# Design review: a minibinder against a Curtobacterium acetyltransferase

The target was an acetyltransferase of the GNAT family from Curtobacterium, and the binder a helical miniprotein of 65 residues.

Target sequence, possibly one domain of the protein: MIFETERPGAGRADAIVRAYLTEVASRWYGRAATSAEVDRAMLDEPFDDLQGDSGLFVVAVDGGAAIACAGVRFVRDVGELTKVFTLPEHRGRGIGSALLRHVEGRCRARGITSLRLDTRAELVEACALYERLRFVRVAPFNADPYSDRWYAKPLRGA

Starting binder: SVFQDQDDDFDYFIFKWVKKALVGVDPKGLSQEEFRRIVEANFGGALTEENFARAWRLYKKIFAQ

Folding the sequences together gives this model.
Amino acid sequence: MIFETERPGAGRADAIVRAYLTEVASRWYGRAATSAEVDRAMLDEPFDDLQGDSGLFVVAVDGGAAIACAGVRFVRDVGELTKVFTLPEHRGRGIGSALLRHVEGRCRARGITSLRLDTRAELVEACALYERLRFVRVAPFNADPYSDRWYAKPLRGA
Amino acid sequence: SVFQDQDDDFDYFIFKWVKKALVGVDPKGLSQEEFRRIVEANFGGALTEENFARAWRLYKKIFAQ
Repeated sequence: MIFETERPGAGRADAIVRAYLTEVASRWYGRAATSAEVDRAMLDEPFDDLQGDSGLFVVAVDGGAAIACAGVRFVRDVGELTKVFTLPEHRGRGIGSALLRHVEGRCRARGITSLRLDTRAELVEACALYERLRFVRVAPFNADPYSDRWYAKPLRGA
Repeated sequence: SVFQDQDDDFDYFIFKWVKKALVGVDPKGLSQEEFRRIVEANFGGALTEENFARAWRLYKKIFAQ
């Protein structure tokens, strides 16, 4: 398994995001989602800014196929984690943690000084993972009504 | 978001879809019946009872506050 930076808009980047959205939309409808329904979900979850000076998109590749991804949106020198998921058949193998550590290294090399994310407190395993990765609780940096926990991780000084 | 469990990922997308369905609606004080009508109108038909129950629980927890 290797980690690769991928450009949104084609290839493995679009394939992994589309595969994930197909799964969640199909579960929502209780049937196979149509191409149009997945196209709409892709438009509702844009990630084309996760490249160049505005962001970063990384895939985990196994056997030539993307099996997980993580994105970072850059806001000045802060990275906002987004689009972090692993295909269901590849979960429980520590891929998410390894991918996030790789992303941290890439962000640090690019002069990003902190990562941040928000989540919910009842997601105890996720919160424990962030804390193991040395994210710390911080004051809210947004007003997203889904969120009631905010985390940041300083990246200066390895 | 960053999640470790596919049910957590699914609940996040349910939240996003409910939020979209409630655009232009005062989200506080909806009855379960009113909420069902709004959500099903936005998604073109009935949801499974399991998925509706998940959406209703998220609505009560997040939007009805």

The target's site included a helix bearing Tyr20, Val24, Arg27, Trp28 and Tyr29, an acidic patch at Asp44 and Glu45, and loops around Phe85, Leu123 and Tyr146. Binding was never measured, and all structures and effects described here came from a structure prediction model.

Each variant was made from, and compared with, the best design so far. Residues belong to the binder unless identified as the target's.

## 1. Positions 3 and 10

The first variant had tryptophan in place of Phe3, which touched target Leu123, and asparagine in place of Phe10, which lay against target Arg27 and Trp28. It was strongly disfavored by the calculation. No reliable binding pose emerged, and neither substitution could be blamed individually.

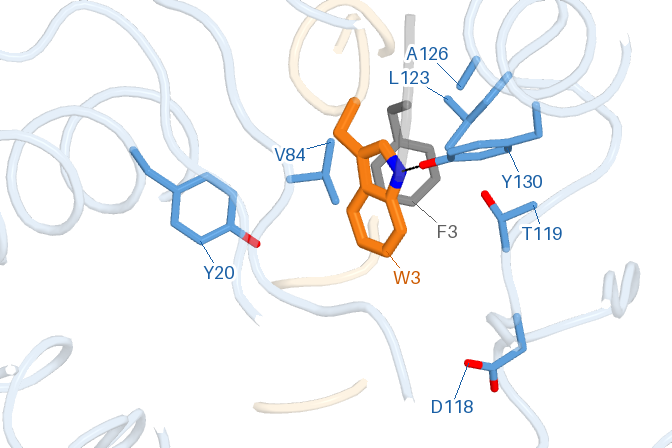
Tryptophan in place of Phe3 near target Val84, Leu123 and Tyr130, with the old side chain gray, the new one orange and target residues blue. Dashes in these pictures mark polar contacts in a single prediction; the description keeps to bonds found in a majority of the models.

## 2. Position 2

Phenylalanine went in place of Val2, a loop residue that contacted target Leu81, Val84 and Tyr130 and hydrogen-bonded to the last through its backbone. Predicted affinity was essentially unchanged, and the starting design stayed. The ring met target Val84, Gly96 and Leu129, apparently trading one set of contacts for a comparable one.

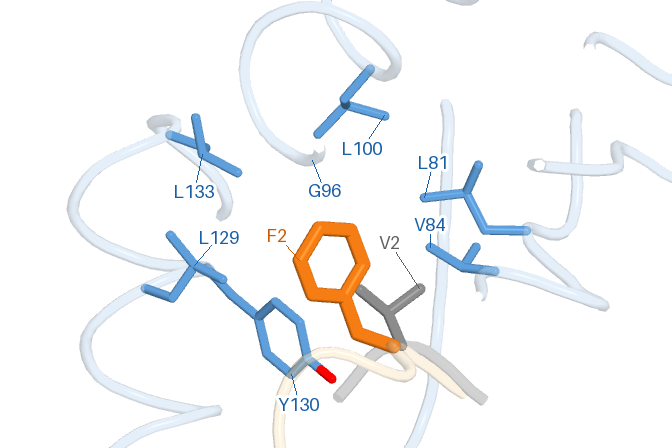
Phenylalanine in place of Val2, with target Leu81, Val84, Gly96, Leu129 and Tyr130.

## 3. Positions 14 and 15

In the first helix, leucine in place of Ile14 was paired with isoleucine in place of Phe15. Ile14 had touched target Trp28, and Phe15 target Pro145 and Tyr146. The pair badly underperformed in silico and could not be placed with confidence. Both substitutions were hydrophobic, suggesting that shape mattered at one or both positions.

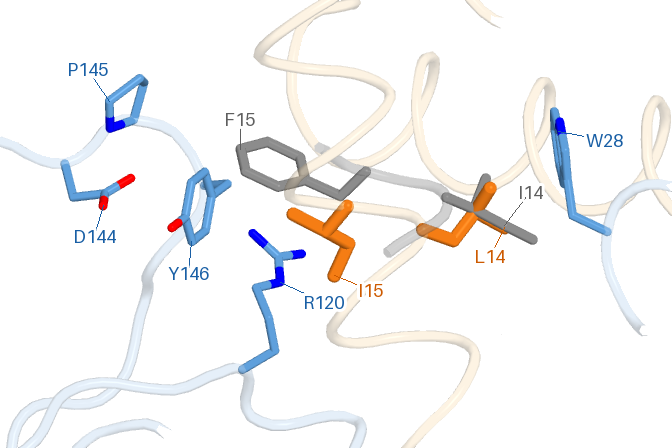
Leucine in place of Ile14 and isoleucine in place of Phe15, with target Trp28, Pro145 and Tyr146.

## 4. Position 6

Lysine was tried in place of Gln6, which only grazed target Glu23, Arg27, Pro88 and Arg91. The predicted effect was neutral, and glutamine was retained. The lysine's backbone hydrogen-bonded to target Arg27, but the side chain seemed to matter little at this edge of the site.

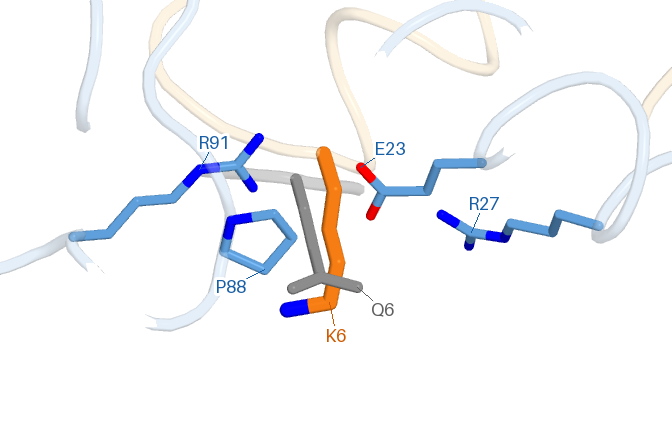
Lysine in place of Gln6, with target Glu23, Arg27, Pro88 and Arg91.

## 5. Position 9

This variant carried leucine in place of Asp9, which had rested on and hydrogen-bonded to target Tyr20 and formed a salt bridge with target Arg91. Predicted affinity increased, making this the best design so far.

Leu9 nestled among target Tyr20, Val24 and Phe85, a largely nonpolar patch that probably suited it better than a carboxylate, which is costly to strip of water. Elsewhere, Ser1 and Phe3 gained backbone hydrogen bonds to target Lys83 and Val84, and Glu50 paired with target Arg27, while Ala55 lost contact with target Trp28.

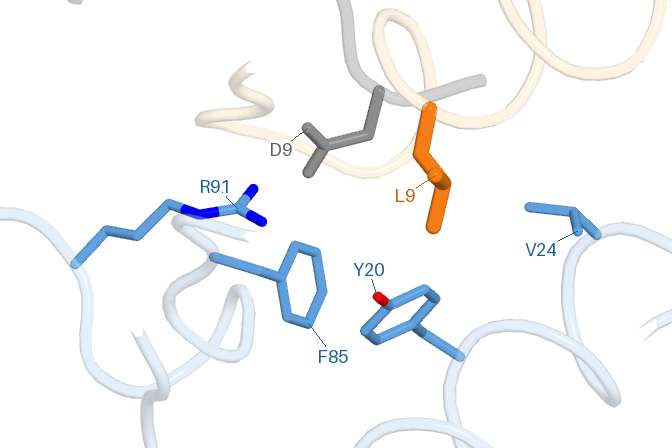
Leucine in place of Asp9, with target Tyr20, Val24, Phe85 and Arg91.

## 6. Position 14

With Leu9 carried forward, arginine went in place of Ile14, which leaned on target Trp28. The substitution was predicted to destabilize the complex severely, leaving no dependable pose. A long, charged side chain was probably a poor substitute for compact nonpolar packing against the indole ring.

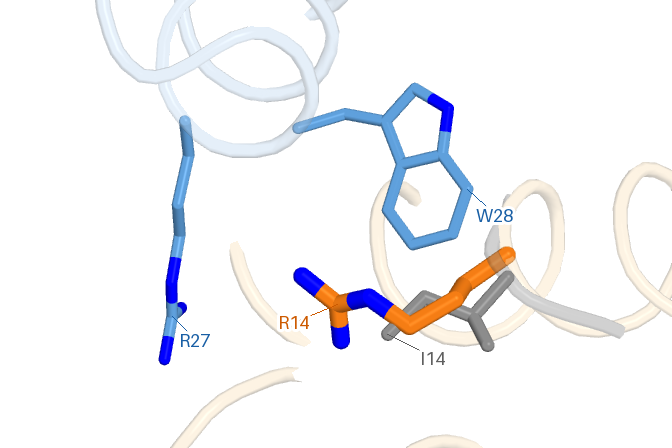
Arginine in place of Ile14, laid onto the earlier design's pose beside target Arg27 and Trp28.

## 7. Position 12

Next came valine in place of Tyr12, whose ring contacted target Tyr146. The predicted effect was negative. The binder shifted: Val12 touched target Leu123, Asp11 approached the like-charged target Glu125, and Ser1 and Val2 lost contacts. Valine may have been too short to hold the original arrangement.

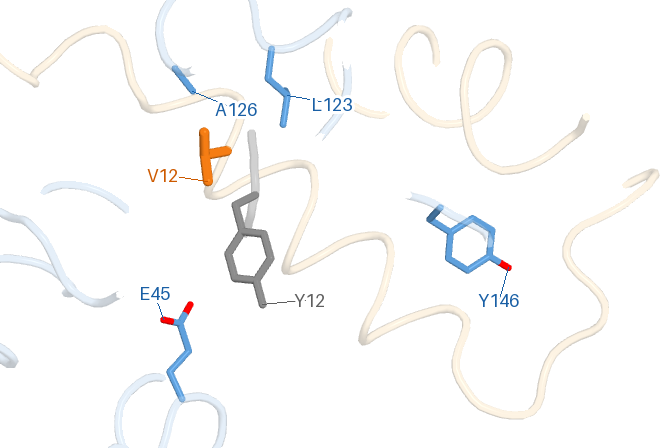
Valine in place of Tyr12, with target Glu45, Leu123, Ala126 and Tyr146.

## 8. Position 51

Tyrosine was put in place of Asn51, a third-helix residue that touched target Trp28 and hydrogen-bonded to the backbone of target Arg27 and Trp28. Predicted affinity decreased sharply, and the pose became uncertain. A bulky ring presumably could not reproduce the small amide's bonds to the main chain.

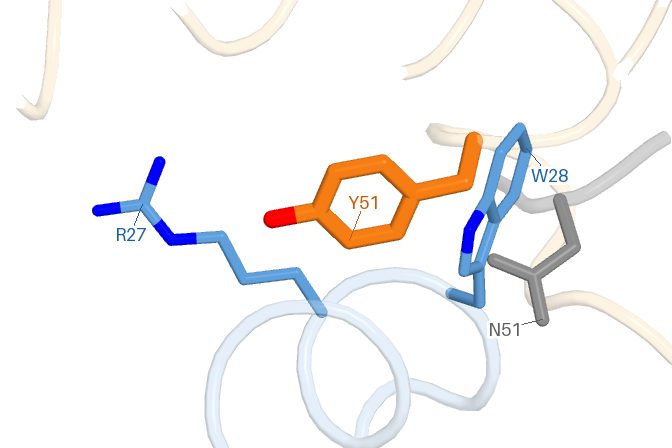
Tyrosine in place of Asn51, with target Arg27 and Trp28.

## 9. Positions 5 and 8

Tyrosine in place of Asp5 was combined with methionine in place of Asp8. Asp5 had only brushed target Arg91, whereas Asp8 sat against target Leu123. The calculation heavily disfavored the pair. With no trustworthy pose, contacts could not explain why.

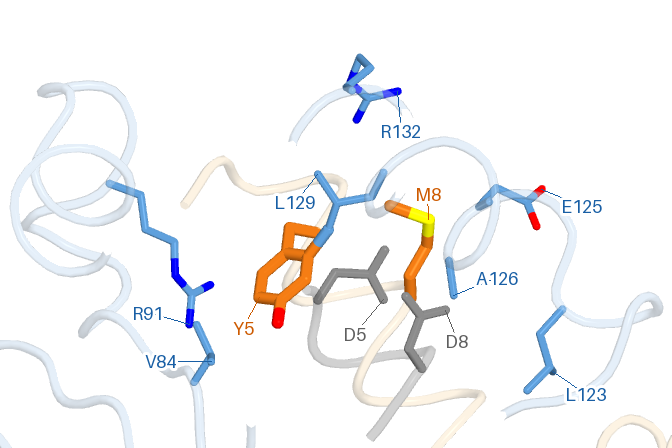
Tyrosine in place of Asp5 and methionine in place of Asp8, with target Arg91, Leu123 and Glu125.

## 10. Position 13

Alanine stood in place of Phe13, which by then lay against target Val24, Ala25 and Trp28. The predicted effect was strongly negative. Alanine reached only target Val24, the binder moved, and the backbone bonds from Ser1 and Phe3 disappeared. The phenyl ring had probably supplied the bulk needed to seat the first helix.

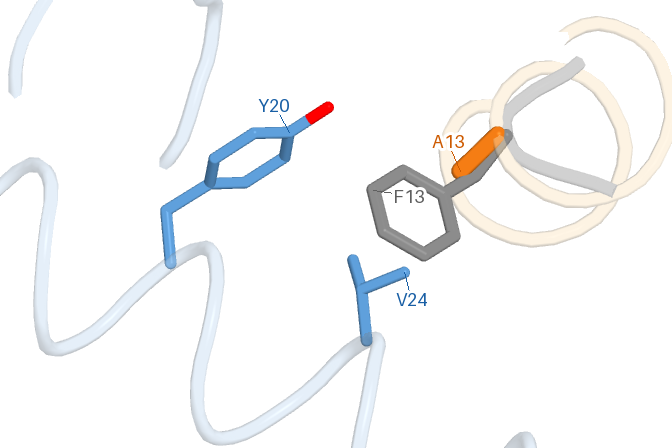
Alanine in place of Phe13 near target Tyr20 and Val24, with the old binder laid onto the new pose.

## 11. Position 15

This variant had asparagine in place of Phe15, the neighbor of target Pro145 and Tyr146. It underperformed in silico by a wide margin and gave no convincing pose. The target's proline and tyrosine rings likely called for a broad aromatic partner.

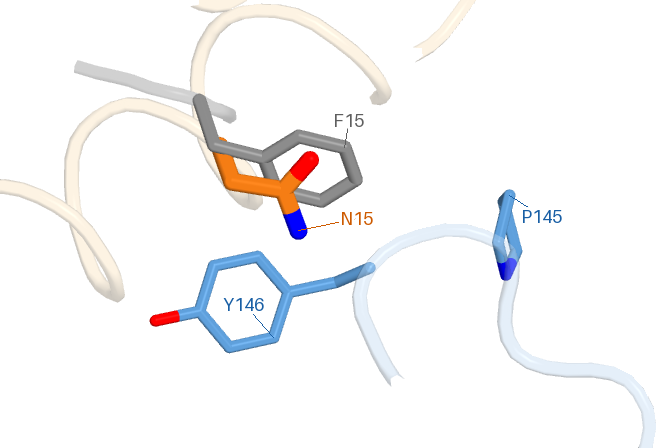
Asparagine in place of Phe15, with target Pro145 and Tyr146.

## 12. Positions 8 and 61

Leucine went in place of Asp8, which touched target Leu123, and histidine in place of Lys61, which formed a salt bridge with target Glu122 close to target Arg120. Together they were predicted to destabilize the complex greatly, and the pose was unresolved. Both variants lacking Asp8 had now fared poorly, but each carried a second substitution, so its role remained unproven.

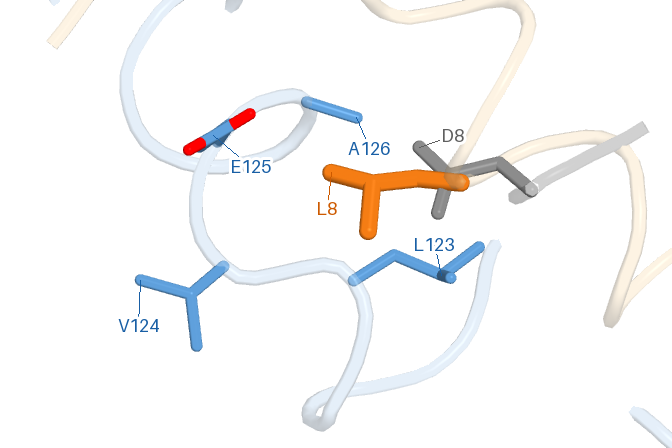
Leucine in place of Asp8, with target Leu123, Val124, Glu125 and Ala126.

## 13. Position 51

Aspartate was tried in place of Asn51, the hydrogen-bond partner of the target backbone at Arg27 and Trp28. Predicted affinity decreased steeply, with no reliable placement of the binder. Aspartate matches asparagine in size, but its charged side chain cannot donate hydrogen bonds. Taken with the tyrosine result, this suggested that the position needed a compact donor.

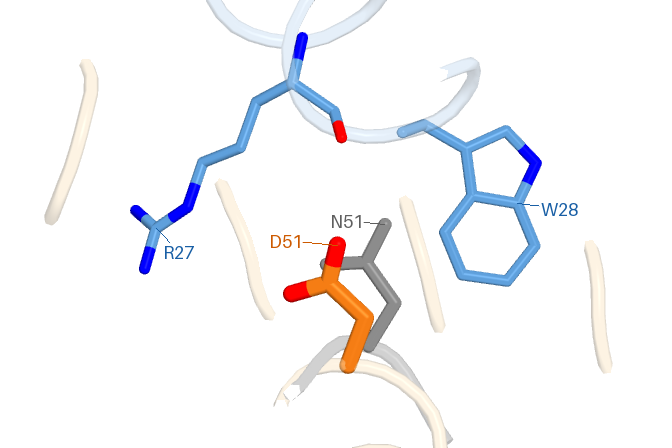
Aspartate in place of Asn51, laid onto the earlier design's pose beside target Arg27 and Trp28.

## 14. Position 15

Tyrosine went in place of Phe15, which rested on target Pro145 and Tyr146. The variant was strongly favored by the calculation and became the best design so far. Tyr15 still contacted target Tyr146 and added a hydrogen bond to target Asp144. Unlike isoleucine or asparagine, it preserved the aromatic ring, and its hydroxyl plausibly supplied the gain.

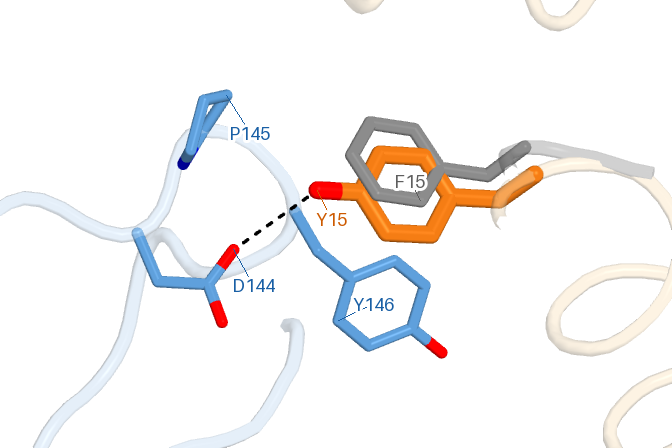
Tyrosine in place of Phe15, with target Asp144, Pro145 and Tyr146.

## 15. Positions 10 and 47

The design with Leu9 and Tyr15 received lysine in place of Phe10 and arginine in place of Leu47. Both old residues touched target Trp28, and Phe10 also met target Val24 and Arg27. The predicted effect was large and negative, and no credible pose remained. Lost nonpolar packing or repulsion from target Arg27 may have contributed, though the substitutions were not tested separately.

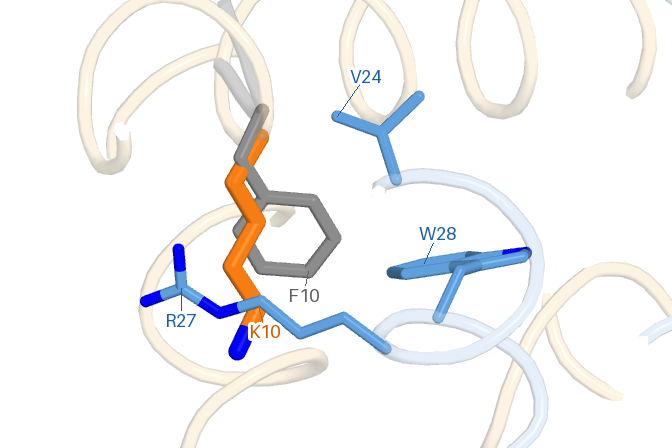
Lysine in place of Phe10, laid onto the earlier design's pose beside target Val24, Arg27 and Trp28.

## 16. Position 54

Glutamine was put in place of Arg54, which sat near the like-charged target Arg27. This variant greatly underperformed in silico. Gln54 made no consistent contact with the target, Phe13 slid from target Ala25 and Trp28 to target Leu21, and Asp11 hydrogen-bonded to target Tyr146 while nearing target Glu122. Removing an apparent repulsion might have been expected to help, and the local contacts did not explain the result.

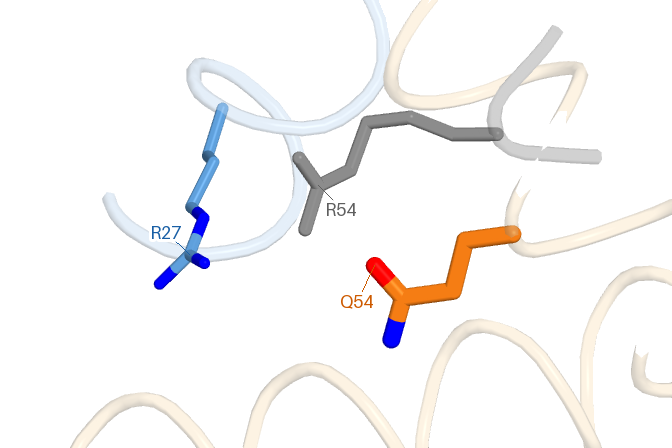
Glutamine in place of Arg54, with target Arg27.

## 17. Positions 17 and 43

Glutamine in place of Trp17 came with lysine in place of Phe43. Trp17 had touched target Trp28 and hydrogen-bonded to target Tyr29, while Phe43, in the second helix, lay against both. The pair outperformed the best design so far in silico and was carried forward.

Gln17 still touched target Trp28, and Lys43 met target Trp28 and Tyr29. Val39 gained contact with target Trp28 and Lys20 was no longer close to target Arg40, although Tyr15 lost its bond to target Asp144. Less crowding, or a favorable cation beside aromatic rings, could explain the gain, but neither substitution could be credited alone.

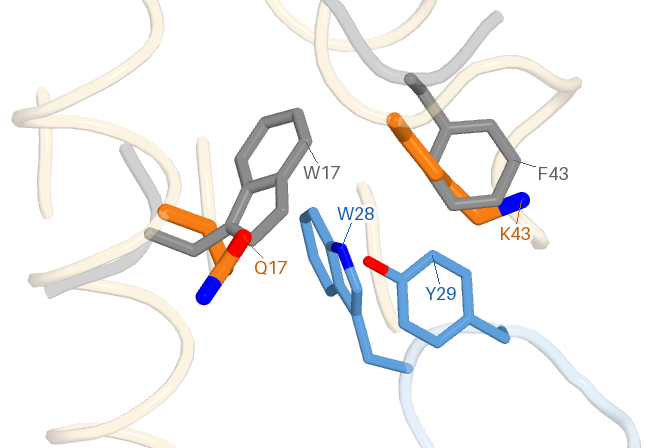
Glutamine in place of Trp17 and lysine in place of Phe43, with target Trp28 and Tyr29.

## 18. Positions 1 and 47

Lysine went in place of Ser1, which skimmed target Thr82, Lys83, Val84 and Asp118, and tryptophan in place of Leu47, which touched target Trp28. Predicted affinity decreased, and neither was kept.

Lys1 contacted target Asp118 and Tyr146 and formed a salt bridge with target Asp144. Trp47 stayed on target Trp28, but Val39 lost that contact, and the hydrogen bonds from Asn51 and Lys16 to the backbone of target Arg27 and Asp44 disappeared. These losses may have outweighed the new contacts at the binder's N-terminus.

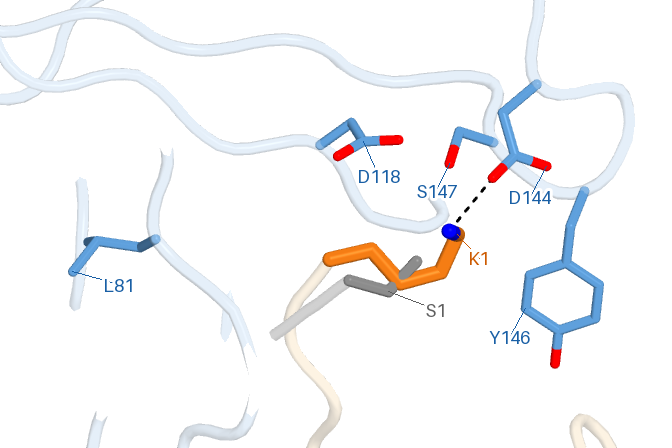
Lysine in place of Ser1, with target Asp118, Asp144 and Tyr146.

## The best design and what the target favored

Variant 17 was the best overall. With Leu9, Tyr15, Gln17 and Lys43, it far outperformed the starting design in silico, and its interface was predicted with confidence.

Final binder: SVFQDQDDLFDYFIYKQVKKALVGVDPKGLSQEEFRRIVEANKGGALTEENFARAWRLYKKIFAQ

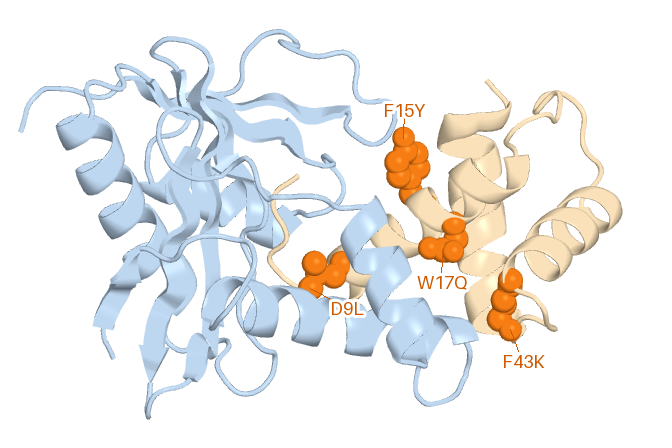
The whole final complex, with the target pale blue, the binder pale orange and side chains that differ from the start as orange spheres.

The predictions favored a first helix presenting a nonpolar face to target Tyr20, Val24, Trp28 and Phe85. That meant leucine over aspartate at position 9, a large ring at 13 and isoleucine over arginine at 14. Phe10 belonged to the same face, though it was never changed alone. Toward target Tyr146, aromatic residues were preferred at 12 and 15, with tyrosine the best tried at 15.

Around target Trp28, the calculation favored Asn51 as a compact hydrogen-bond donor to the backbone, and glutamine and lysine together at 17 and 43 over the original aromatics. It also favored keeping Arg54 despite its proximity to target Arg27.

The predictions argued against shrinking the aromatics at 12, 13 and 15, placing arginine at 14, or exchanging the amide at 51 for an acid or a bulky ring. Replacing Phe3, Asp5, Asp8, Leu47 or Lys61 also looked risky, although that evidence came only from paired substitutions.